# Antibody Fv substitutions against SsrA-binding protein

The target was SsrA-binding protein from the Parcubacteria group.

Target sequence: MKEYATNPKANFDYEILETVEAGLVLKGYEVKSIKTGKVSIKGSYVKIINGIPELIGATISPYQPSNMPETYDPQQTRKLLMSKKQINVLVGLSHSQGLTLIPLKLYENHHRVKLLVGVAKGKKKHDKRRSIKKKDLARARQRGITED

Starting Fv, numbered sequentially along each chain: VH: QVQLTESGPGLVAPSQSLSITCTVSGFSLNFYQVHWVRQPPGKGLEWLVVIDLLDQKTYNSALKSRLSISKDNSKSQVFLKMNSLQTDDTAMYYCARGSTMQYWGQGTTLTVSS VL: DIELTQSPATLSVTPGDSVSLSCRASQSVDFYLHWYQQKSHESPRLLIKYATTLESGIPSRFSGSGSGTDFTLSINSVETEDFGMYFCQQYYLLRATFGGGTKLEIK

Modelled complex:
């Protein structure tokens, strides 16, 4: 299985509760760009807007600028592929549970570009400090200050 | 309180099929994936299959031709089938909840013997 | 498939000792590595998720470190209830695999 991009700070910023695979609606030239490494999902996110799941903030740069439409936006939103039943499950999670959908990995499965999506909640500043500075807990109180 | 309970036939003959049920409570199958994992006597853990909250399924690649998984959210049940059983399929069979497998059932023993 | 190699196979210690258990992956699994404890006649118990995050209800003497291919489970001051089997498990993408386990036993 080939990997094309990762979200390197996902575990730092989020508590990942579940993961699911989604497809993407991509043009042929976008698929080529992804397969040649011209892609980043860093800082991107997934939202469901009016029942449409979208990858927002990902960058897919042209692999050959002369082969792209002149109006191509490397940071345009991309639709995710999933059934209406699947969309309704994720809408329920986002609204009733207060969870966020974050892209984790972009990869190839069954000869198609796929996105691994995390169902996650954001870490509070205090929680992030505990996960990073756990070994230094005894020193955290030497000045009587809590950063949170 | 989250609980998973496996139930199965206990003893089956070689070449027959296994059917095991995982009954869950304290959570909804709409929100969590469920894995099947087995452990032969005195040996380590072997991951078999997952069904996720979107009904997507992924199988152990060495066993995929013999495995199937399904679920019924209204009954809070996940079903494992395995065909063409052999004696080395003898194991404890567990179901486990979540991408990190944070909750496990107590397991059910399958013995494959003539 | 991604293979996980745990070492040592057996680790004999006295209560109060501090120990480290190793898990090595055949290819990078980033942070998608989890640690489980299994006592005799019990189901596995999640200790550490995503390489470093302590599961709720697990004592703070347990900690995880590493990323990519090399991971460590550390137990600071082993207690008598800590003896048993320890498994690492990767769930990098779509398929999970377990390591062969390390037996932590009383010296």
């Amino acid at each position: 299985m080939k990997e094309y991009a990762t979200n390197p700070k996902a575990n730092f910023d989020y508590e990942i509760l579940e993961t699911v695979e989604a497809g993407l609606v991509l043009k042929g030239y976008e698929v080529k760009s992804i397969k040649t490494g011209k892609v980043s999902i860093k800082g991107s996110y997934v939202k469901i807007i009016n029942g449409i799941p979208e990858l927002i903030g990902a960058t897919i740069s042209p692999y050959q600028p002369s082969n792209m439409p002149e109006t191509y936006d490397p940071q345009q939103t991309r639709k995710l592929l999933m059934s209406k039943k699947q969309i309704n499950v994720l809408v329920g999670l986002s609204h009733s549970q207060g969870l966020t959908l974050i892209p984790l990995k972009l990869y190839e499965n069954h000869h198609r570009v796929k996105l691994l999506v995390g169902v996650a909640k954001g870490k509070k500043k205090h929680d992030k400090r505990r996960s990073i500075k756990k070994k230094d807990l005894a020193r955290a109180r030497q000045r009587g200050i809590t950063e949170d | 309180q989250v609980q998973l309970t496996e139930s199965g036939p206990g003893l089956v003959a070689p070449s027959q099929s296994l059917s095991i049920t995982c009954t869950v409570s304290g959570f909804s199958l709409n929100f969590y994936q469920v894995h099947w994992v087995r452990q032969p006597p005195g040996k380590g853990l072997e991951w078999l299959v997952v069904i996720d909250l979107l009904d997507q399924k992924t199988y152990n690649s060495a066993l995929k031709s013999r495995l199937s998984i399904s679920k019924d959210n209204s009954k809070s049940q996940v079903f494992l089938k395995m065909n063409s059983l052999q004696t080395d399929d003898t194991a404890m069979y567990y179901c486990a909840r979540g991408s990190t497998m944070q909750y496990w059932g107590q397991g059910t023993t399958l013995t494959v013997s003539s | 498939d991604i293979e996980l190699t745990q070492s040592p196979a057996t680790l004999s210690v006295t209560p109060g000792d501090s120990v480290s258990l190793s898990c090595r992956a055949s290819q990078s699994v980033d942070f998608y590595l989890h640690w489980y404890q299994q006592k005799s006649h019990e189901s596995p118990r999640l200790l550490i998720k995503y390489a470093t995050t302590l599961e709720s209800g697990i004592p703070s003497r347990f900690s995880g470190s590493g990323s990519g291919t090399d991971f460590t489970l550390s137990i600071n001051s082993v207690e008598t209830e800590d003896f048993g089997m320890y498994f690492c498990q990767q769930y990098y993408l779509l398929r999970a695999t377990f390591g062969g386990g390390t037996k932590l036993e009383i010296k």

All structures and changes in binding were computed predictions, and none was checked by experiment.

## 1. Light-chain p.Tyr32Phe

The first design removed the hydroxyl from light-chain Tyr32, a CDR-L1 residue resting against target Lys105. The substitution was computed to be neutral, and the starting Fv remained the best design so far. Phenylalanine contacted target Leu104 and Leu116 instead, suggesting a roughly even trade in packing.

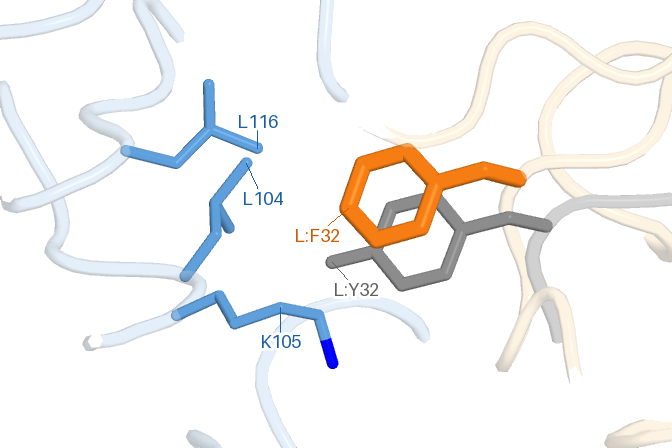
Light-chain p.Tyr32Phe, with the old side chain in gray, the new one in orange, and target Leu104, Lys105 and Leu116 in blue. Each close-up shows one of several predicted models, with close polar atoms joined by dashes; the text follows the consensus of the predictions, so the two can differ.

## 2. Heavy-chain p.Gln33Tyr

Tyrosine replaced heavy-chain Gln33 in CDR-H1, which hydrogen-bonded to target Glu18 and the backbone of Thr19. Computed to be strongly unfavorable, the substitution was dropped. Tyrosine packed against and bonded to target Thr19, but the Glu18 bond was gone. The pose also shifted, costing heavy-chain Leu54 its contacts with target Val20, Gln86 and Val89. The ring was probably too bulky for this site.

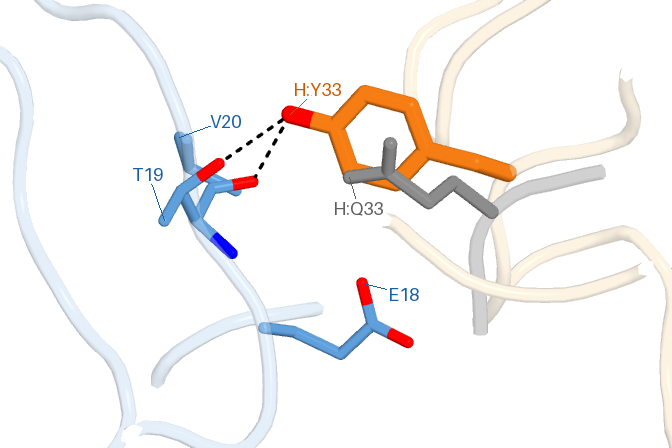
Heavy-chain p.Gln33Tyr beside target Glu18, Thr19 and Val20.

## 3. Heavy-chain p.Ser99His

In CDR-H3, heavy-chain Ser99 lay against target Glu18, hydrogen-bonded to it through both side chain and backbone, and also bonded to the Thr19 backbone. Its replacement by histidine was computed to be favorable, and this became the best design so far. Histidine packed against target Thr19 without serine's hydrogen bonds, and some light-chain contacts were lost too. The contacts did not explain the gain.

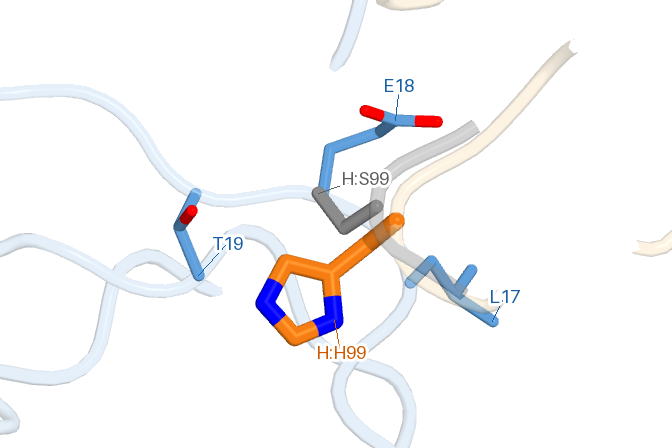
Heavy-chain p.Ser99His with target Leu17, Glu18 and Thr19.

## 4. Heavy-chain p.Leu54Phe

Heavy-chain Leu54 in CDR-H2 nestled among target Val20, Gln86, Val89 and Leu90, with its backbone bonded to Gln86. Against the His99 design, phenylalanine here was computed to be highly unfavorable and was not kept. The complex could not be modelled reliably, so the new contacts were unknown. A broad, rigid ring may have fitted poorly between the target's strand and helix.

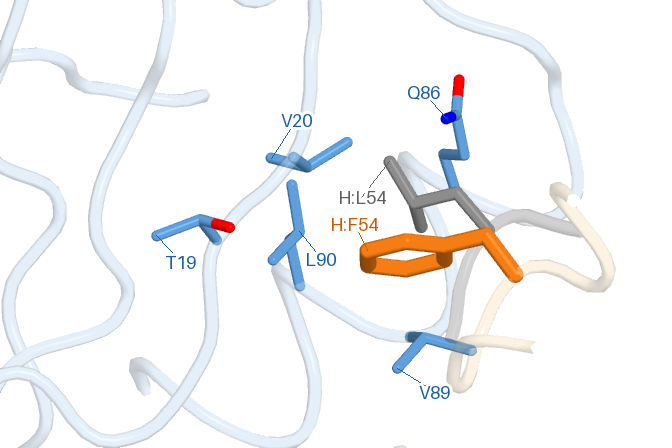
Heavy-chain p.Leu54Phe with target Thr19, Val20, Gln86, Val89 and Leu90.

## 5. Light-chain p.Leu93Ser

Serine took the place of light-chain Leu93, a CDR-L3 residue touching target Met1, Lys105, Tyr107 and Leu116. The computed effect was very unfavorable, so leucine stayed. No dependable binding arrangement emerged. A small polar side chain presumably could not cover this largely nonpolar patch, to which lysine can contribute its hydrocarbon stem.

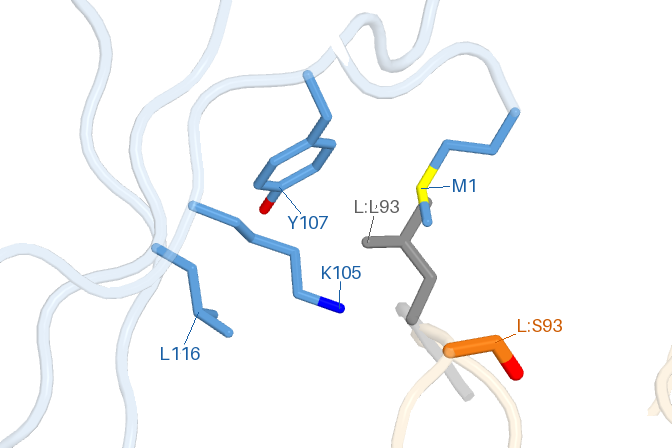
Light-chain p.Leu93Ser with target Met1, Lys105, Tyr107 and Leu116.

## 6. Heavy-chain p.Asp52Gly

Heavy-chain Asp52 in CDR-H2, which only grazed target Thr19 and Val20, became glycine. This design was computed to be unfavorable and was set aside. Glycine brushed target Glu18 in a shifted pose. Heavy-chain Phe31, Tyr32 and Leu53 found new contacts, but Gln33 lost its bonds to target Glu18, and heavy-chain Leu53 left target Val20. Aspartate may have supported a loop shape that flexible glycine could not hold.

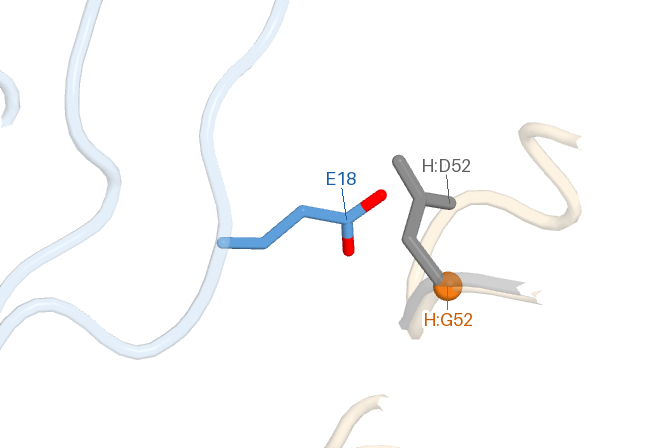
Heavy-chain p.Asp52Gly near target Glu18, with the old binder laid onto the new pose.

## 7. Heavy-chain p.Gln56Leu

This design put leucine at heavy-chain Gln56 in CDR-H2, which leaned on target Glu21 and hydrogen-bonded to its backbone. The result was computed to be strongly unfavorable, and glutamine was retained. Leucine still touched Glu21 but could not make the bond, and heavy-chain Leu54 lost contact with target Leu90. The amide likely helped anchor the loop to the target strand.

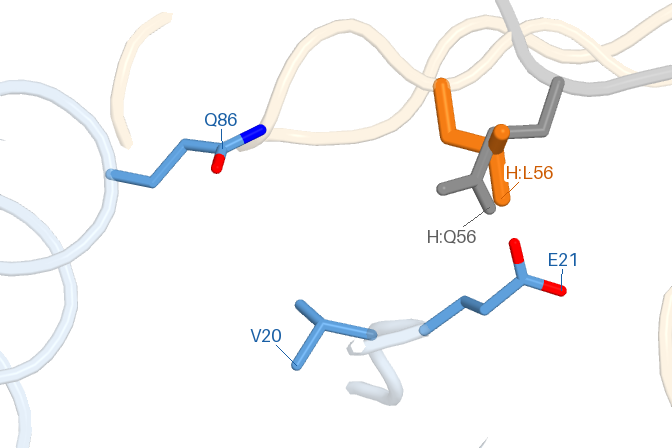
Heavy-chain p.Gln56Leu beside target Val20, Glu21 and Gln86.

## 8. Heavy-chain p.Tyr32Phe

Heavy-chain Tyr32 in CDR-H1 lay against target Glu18 and was changed to phenylalanine. With a neutral computed effect, the substitution was not carried forward. The ring kept its Glu18 contact, while light-chain Tyr50 gained one with target Asn11. The hydroxyl appeared to contribute little.

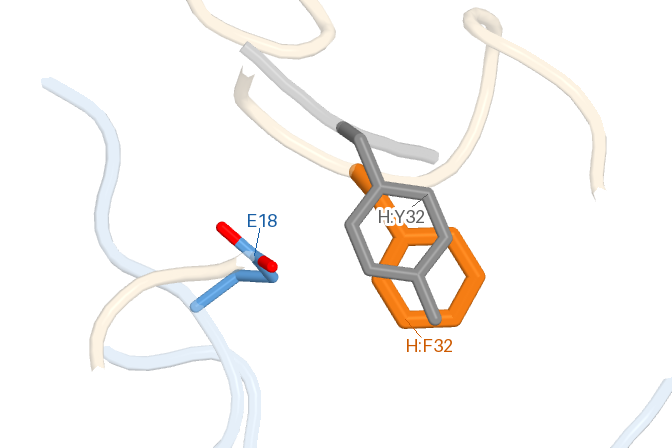
Heavy-chain p.Tyr32Phe next to target Glu18.

## 9. Heavy-chain p.Phe31Trp

Tryptophan replaced heavy-chain Phe31, a CDR-H1 residue touching Leu93 on a target helix. Predicted binding was essentially unchanged, and phenylalanine stayed. The larger ring reached target Gln97 as well as Leu93, but extra contact with a polar helix residue apparently offered little.

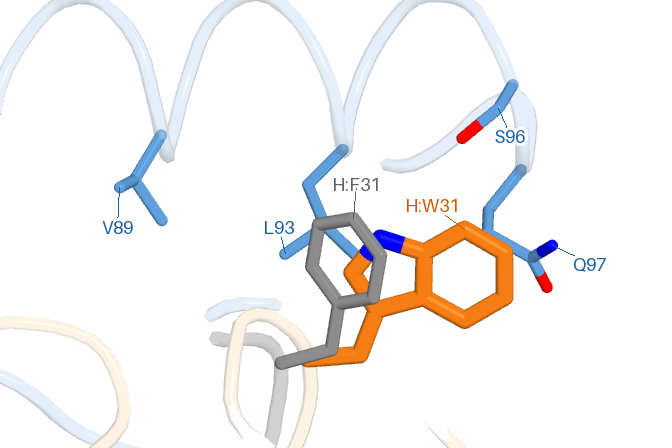
Heavy-chain p.Phe31Trp with target Val89, Leu93, Ser96 and Gln97.

## 10. Heavy-chain p.Leu54Thr

Heavy-chain Leu54, seated against target Val20, Gln86, Val89 and Leu90, was next changed to threonine. The design was computed to be very unfavorable and was discarded. Threonine still touched Val20 and Gln86 but lost Val89, Leu90 and the backbone hydrogen bond to Gln86. Together with the phenylalanine result, this suggested a site suited to leucine's reach and nonpolar shape.

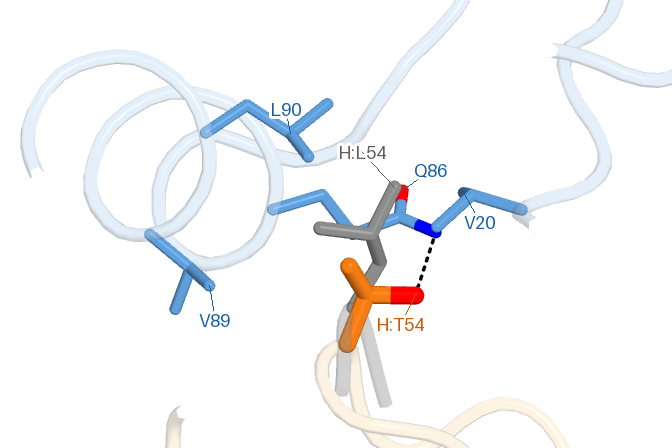
Heavy-chain p.Leu54Thr with target Val20, Gln86, Val89 and Leu90.

## 11. Light-chain p.Tyr50Leu

In CDR-L2, light-chain Tyr50 hydrogen-bonded to the backbone of target Ile16. Leucine in its place was computed to be unfavorable and was not adopted. It made no lasting contact with the target, and the salt bridge from light-chain Lys49 to target Glu15 disappeared. Tyrosine's length and hydroxyl probably held this region close to the strand.

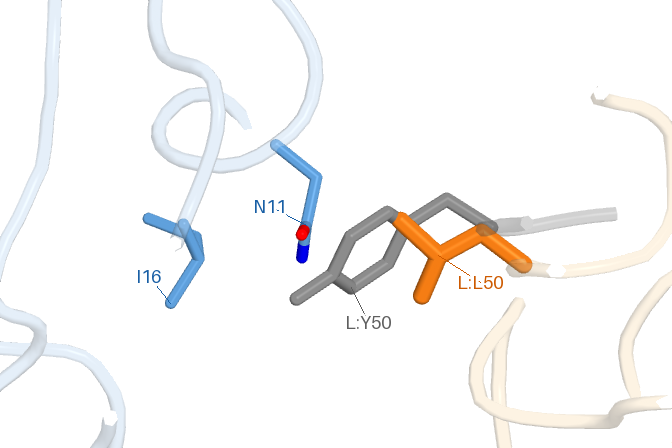
Light-chain p.Tyr50Leu with target Asn11 and Ile16.

## 12. Light-chain p.Leu93Ile

Light-chain Leu93, which covered target Met1, Lys105, Tyr107 and Leu116, was exchanged for its isomer isoleucine. The exchange was computed to be highly unfavorable, leaving the best design so far unchanged. The Fv's placement was too uncertain for contacts to be read. Since both residues are similarly hydrophobic, isoleucine's branch nearer the backbone may have disturbed the fit or the loop's shape.

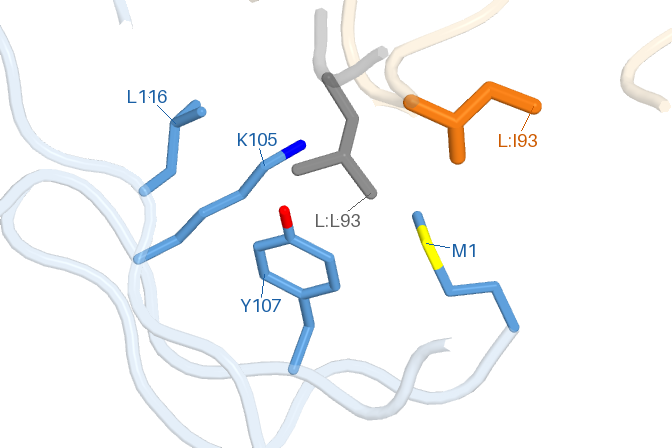
Light-chain p.Leu93Ile with target Met1, Lys105, Tyr107 and Leu116.

## 13. Heavy-chain p.Tyr32Ser

Serine replaced heavy-chain Tyr32, removing the ring that rested on target Glu18. This was computed to be neutral, and tyrosine was kept. Serine only skimmed Glu18, and heavy-chain Gln33 lost a hydrogen bond to that glutamate while heavy-chain Leu53 gained packing against it. With phenylalanine also tolerated, neither hydroxyl nor ring seemed essential.

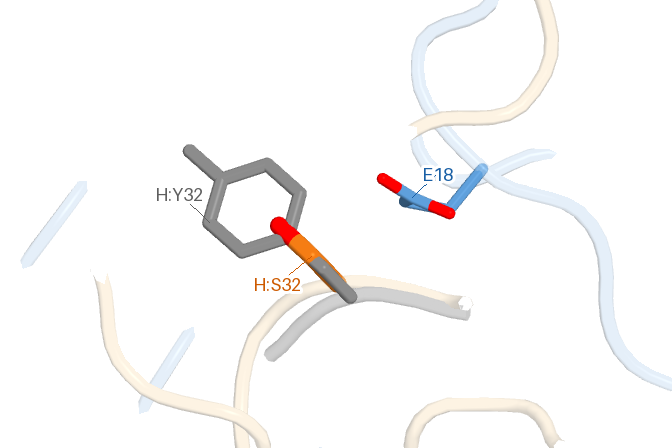
Heavy-chain p.Tyr32Ser beside target Glu18.

## 14. Light-chain p.Phe31Ala

Light-chain Phe31 in CDR-L1, by then in only marginal contact with target Asn11, was trimmed to alanine. Computed binding stayed about the same, and the substitution was not retained. Alanine made a similarly faint contact, implying that the ring had added little to this design.

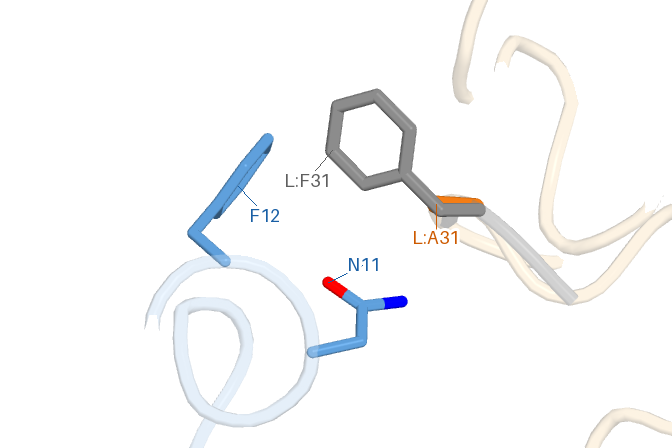
Light-chain p.Phe31Ala near target Asn11 and Phe12.

## 15. Light-chain p.Leu93Tyr

Tyrosine was placed at light-chain Leu93, whose side chain met target Met1, Lys105, Tyr107 and Leu116. The substitution was computed to be strongly unfavorable and was rejected. Tyrosine kept most of those partners and hydrogen-bonded to target Glu3, but lost Leu116. Light-chain Leu94 traded target Met1 for Glu21, against which heavy-chain Gln56 no longer packed. As with serine and isoleucine, the likely cost was the loss of leucine's particular fit.

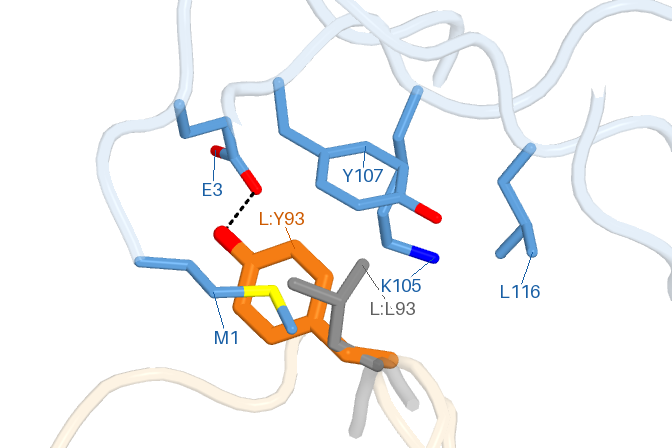
Light-chain p.Leu93Tyr with target Met1, Glu3, Lys105, Tyr107 and Leu116.

## 16. Heavy-chain p.Gln33Ser

In the His99 design, heavy-chain Gln33 pressed against target Glu18 and bonded to it through both backbone and side chain. Shortening it to serine was computed to be favorable, and the substitution was kept. Serine preserved both bonds, while heavy-chain Leu53 gained contact with target Glu18 and light-chain Tyr50 with target Asn11. A smaller donor may have let the surfaces settle closer, consistent with the opposite result for bulky tyrosine.

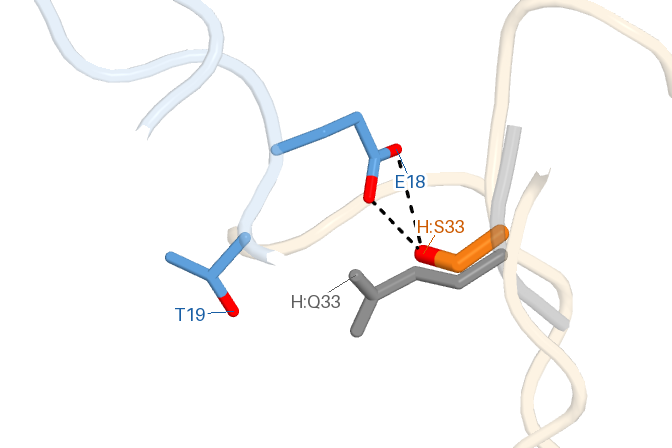
Heavy-chain p.Gln33Ser beside target Glu18 and Thr19.

## The final design and what the target favored

The best design overall carried heavy-chain p.Ser99His and p.Gln33Ser. Relative to the start, the pair was computed to be strongly favorable, and the interface was predicted with confidence.

Final sequence: VH: QVQLTESGPGLVAPSQSLSITCTVSGFSLNFYSVHWVRQPPGKGLEWLVVIDLLDQKTYNSALKSRLSISKDNSKSQVFLKMNSLQTDDTAMYYCARGHTMQYWGQGTTLTVSS VL: DIELTQSPATLSVTPGDSVSLSCRASQSVDFYLHWYQQKSHESPRLLIKYATTLESGIPSRFSGSGSGTDFTLSINSVETEDFGMYFCQQYYLLRATFGGGTKLEIK

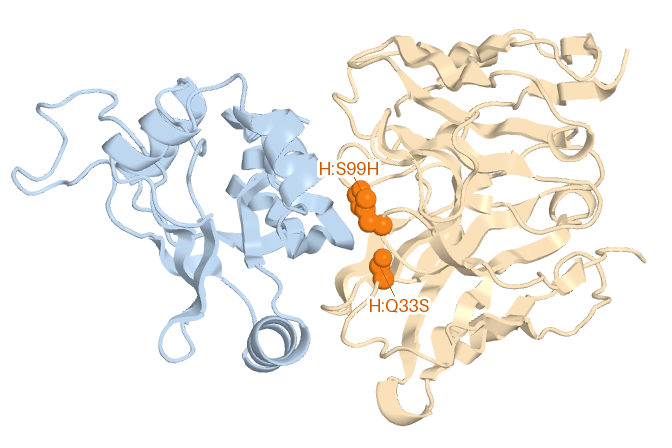
The whole final complex, with the target in pale blue, the binder in pale orange, and side chains differing from the start as orange spheres.

The predictions favored leucine at two largely nonpolar sites. In the final complex, heavy-chain Leu54 sat among target Val20, Gln86, Val89 and Leu90, and light-chain Leu93 lay against target Met1, Tyr107 and Leu116. Every replacement tried at either position was computed to be strongly unfavorable.

Along the target strand from Glu15 to Glu21, the predictions favored hydrogen-bonding side chains: a small donor at heavy-chain position 33 for Glu18, glutamine at heavy-chain 56 for the Glu21 backbone, and tyrosine at light-chain 50 for the Ile16 backbone. Histidine was preferred to serine at heavy-chain 99, for unclear reasons. Salt bridges joined heavy-chain Asp55 to target Lys85 and light-chain Lys49 to target Glu15, though neither was tested directly.

Positions 31 and 32 of both chains tolerated the substitutions tried, without predicted gain. The predictions argued against reshaping either leucine, placing a bulky ring at heavy-chain 33, replacing the strand's hydrogen-bond partners with leucine, or putting glycine at heavy-chain 52, even though that residue scarcely met the target.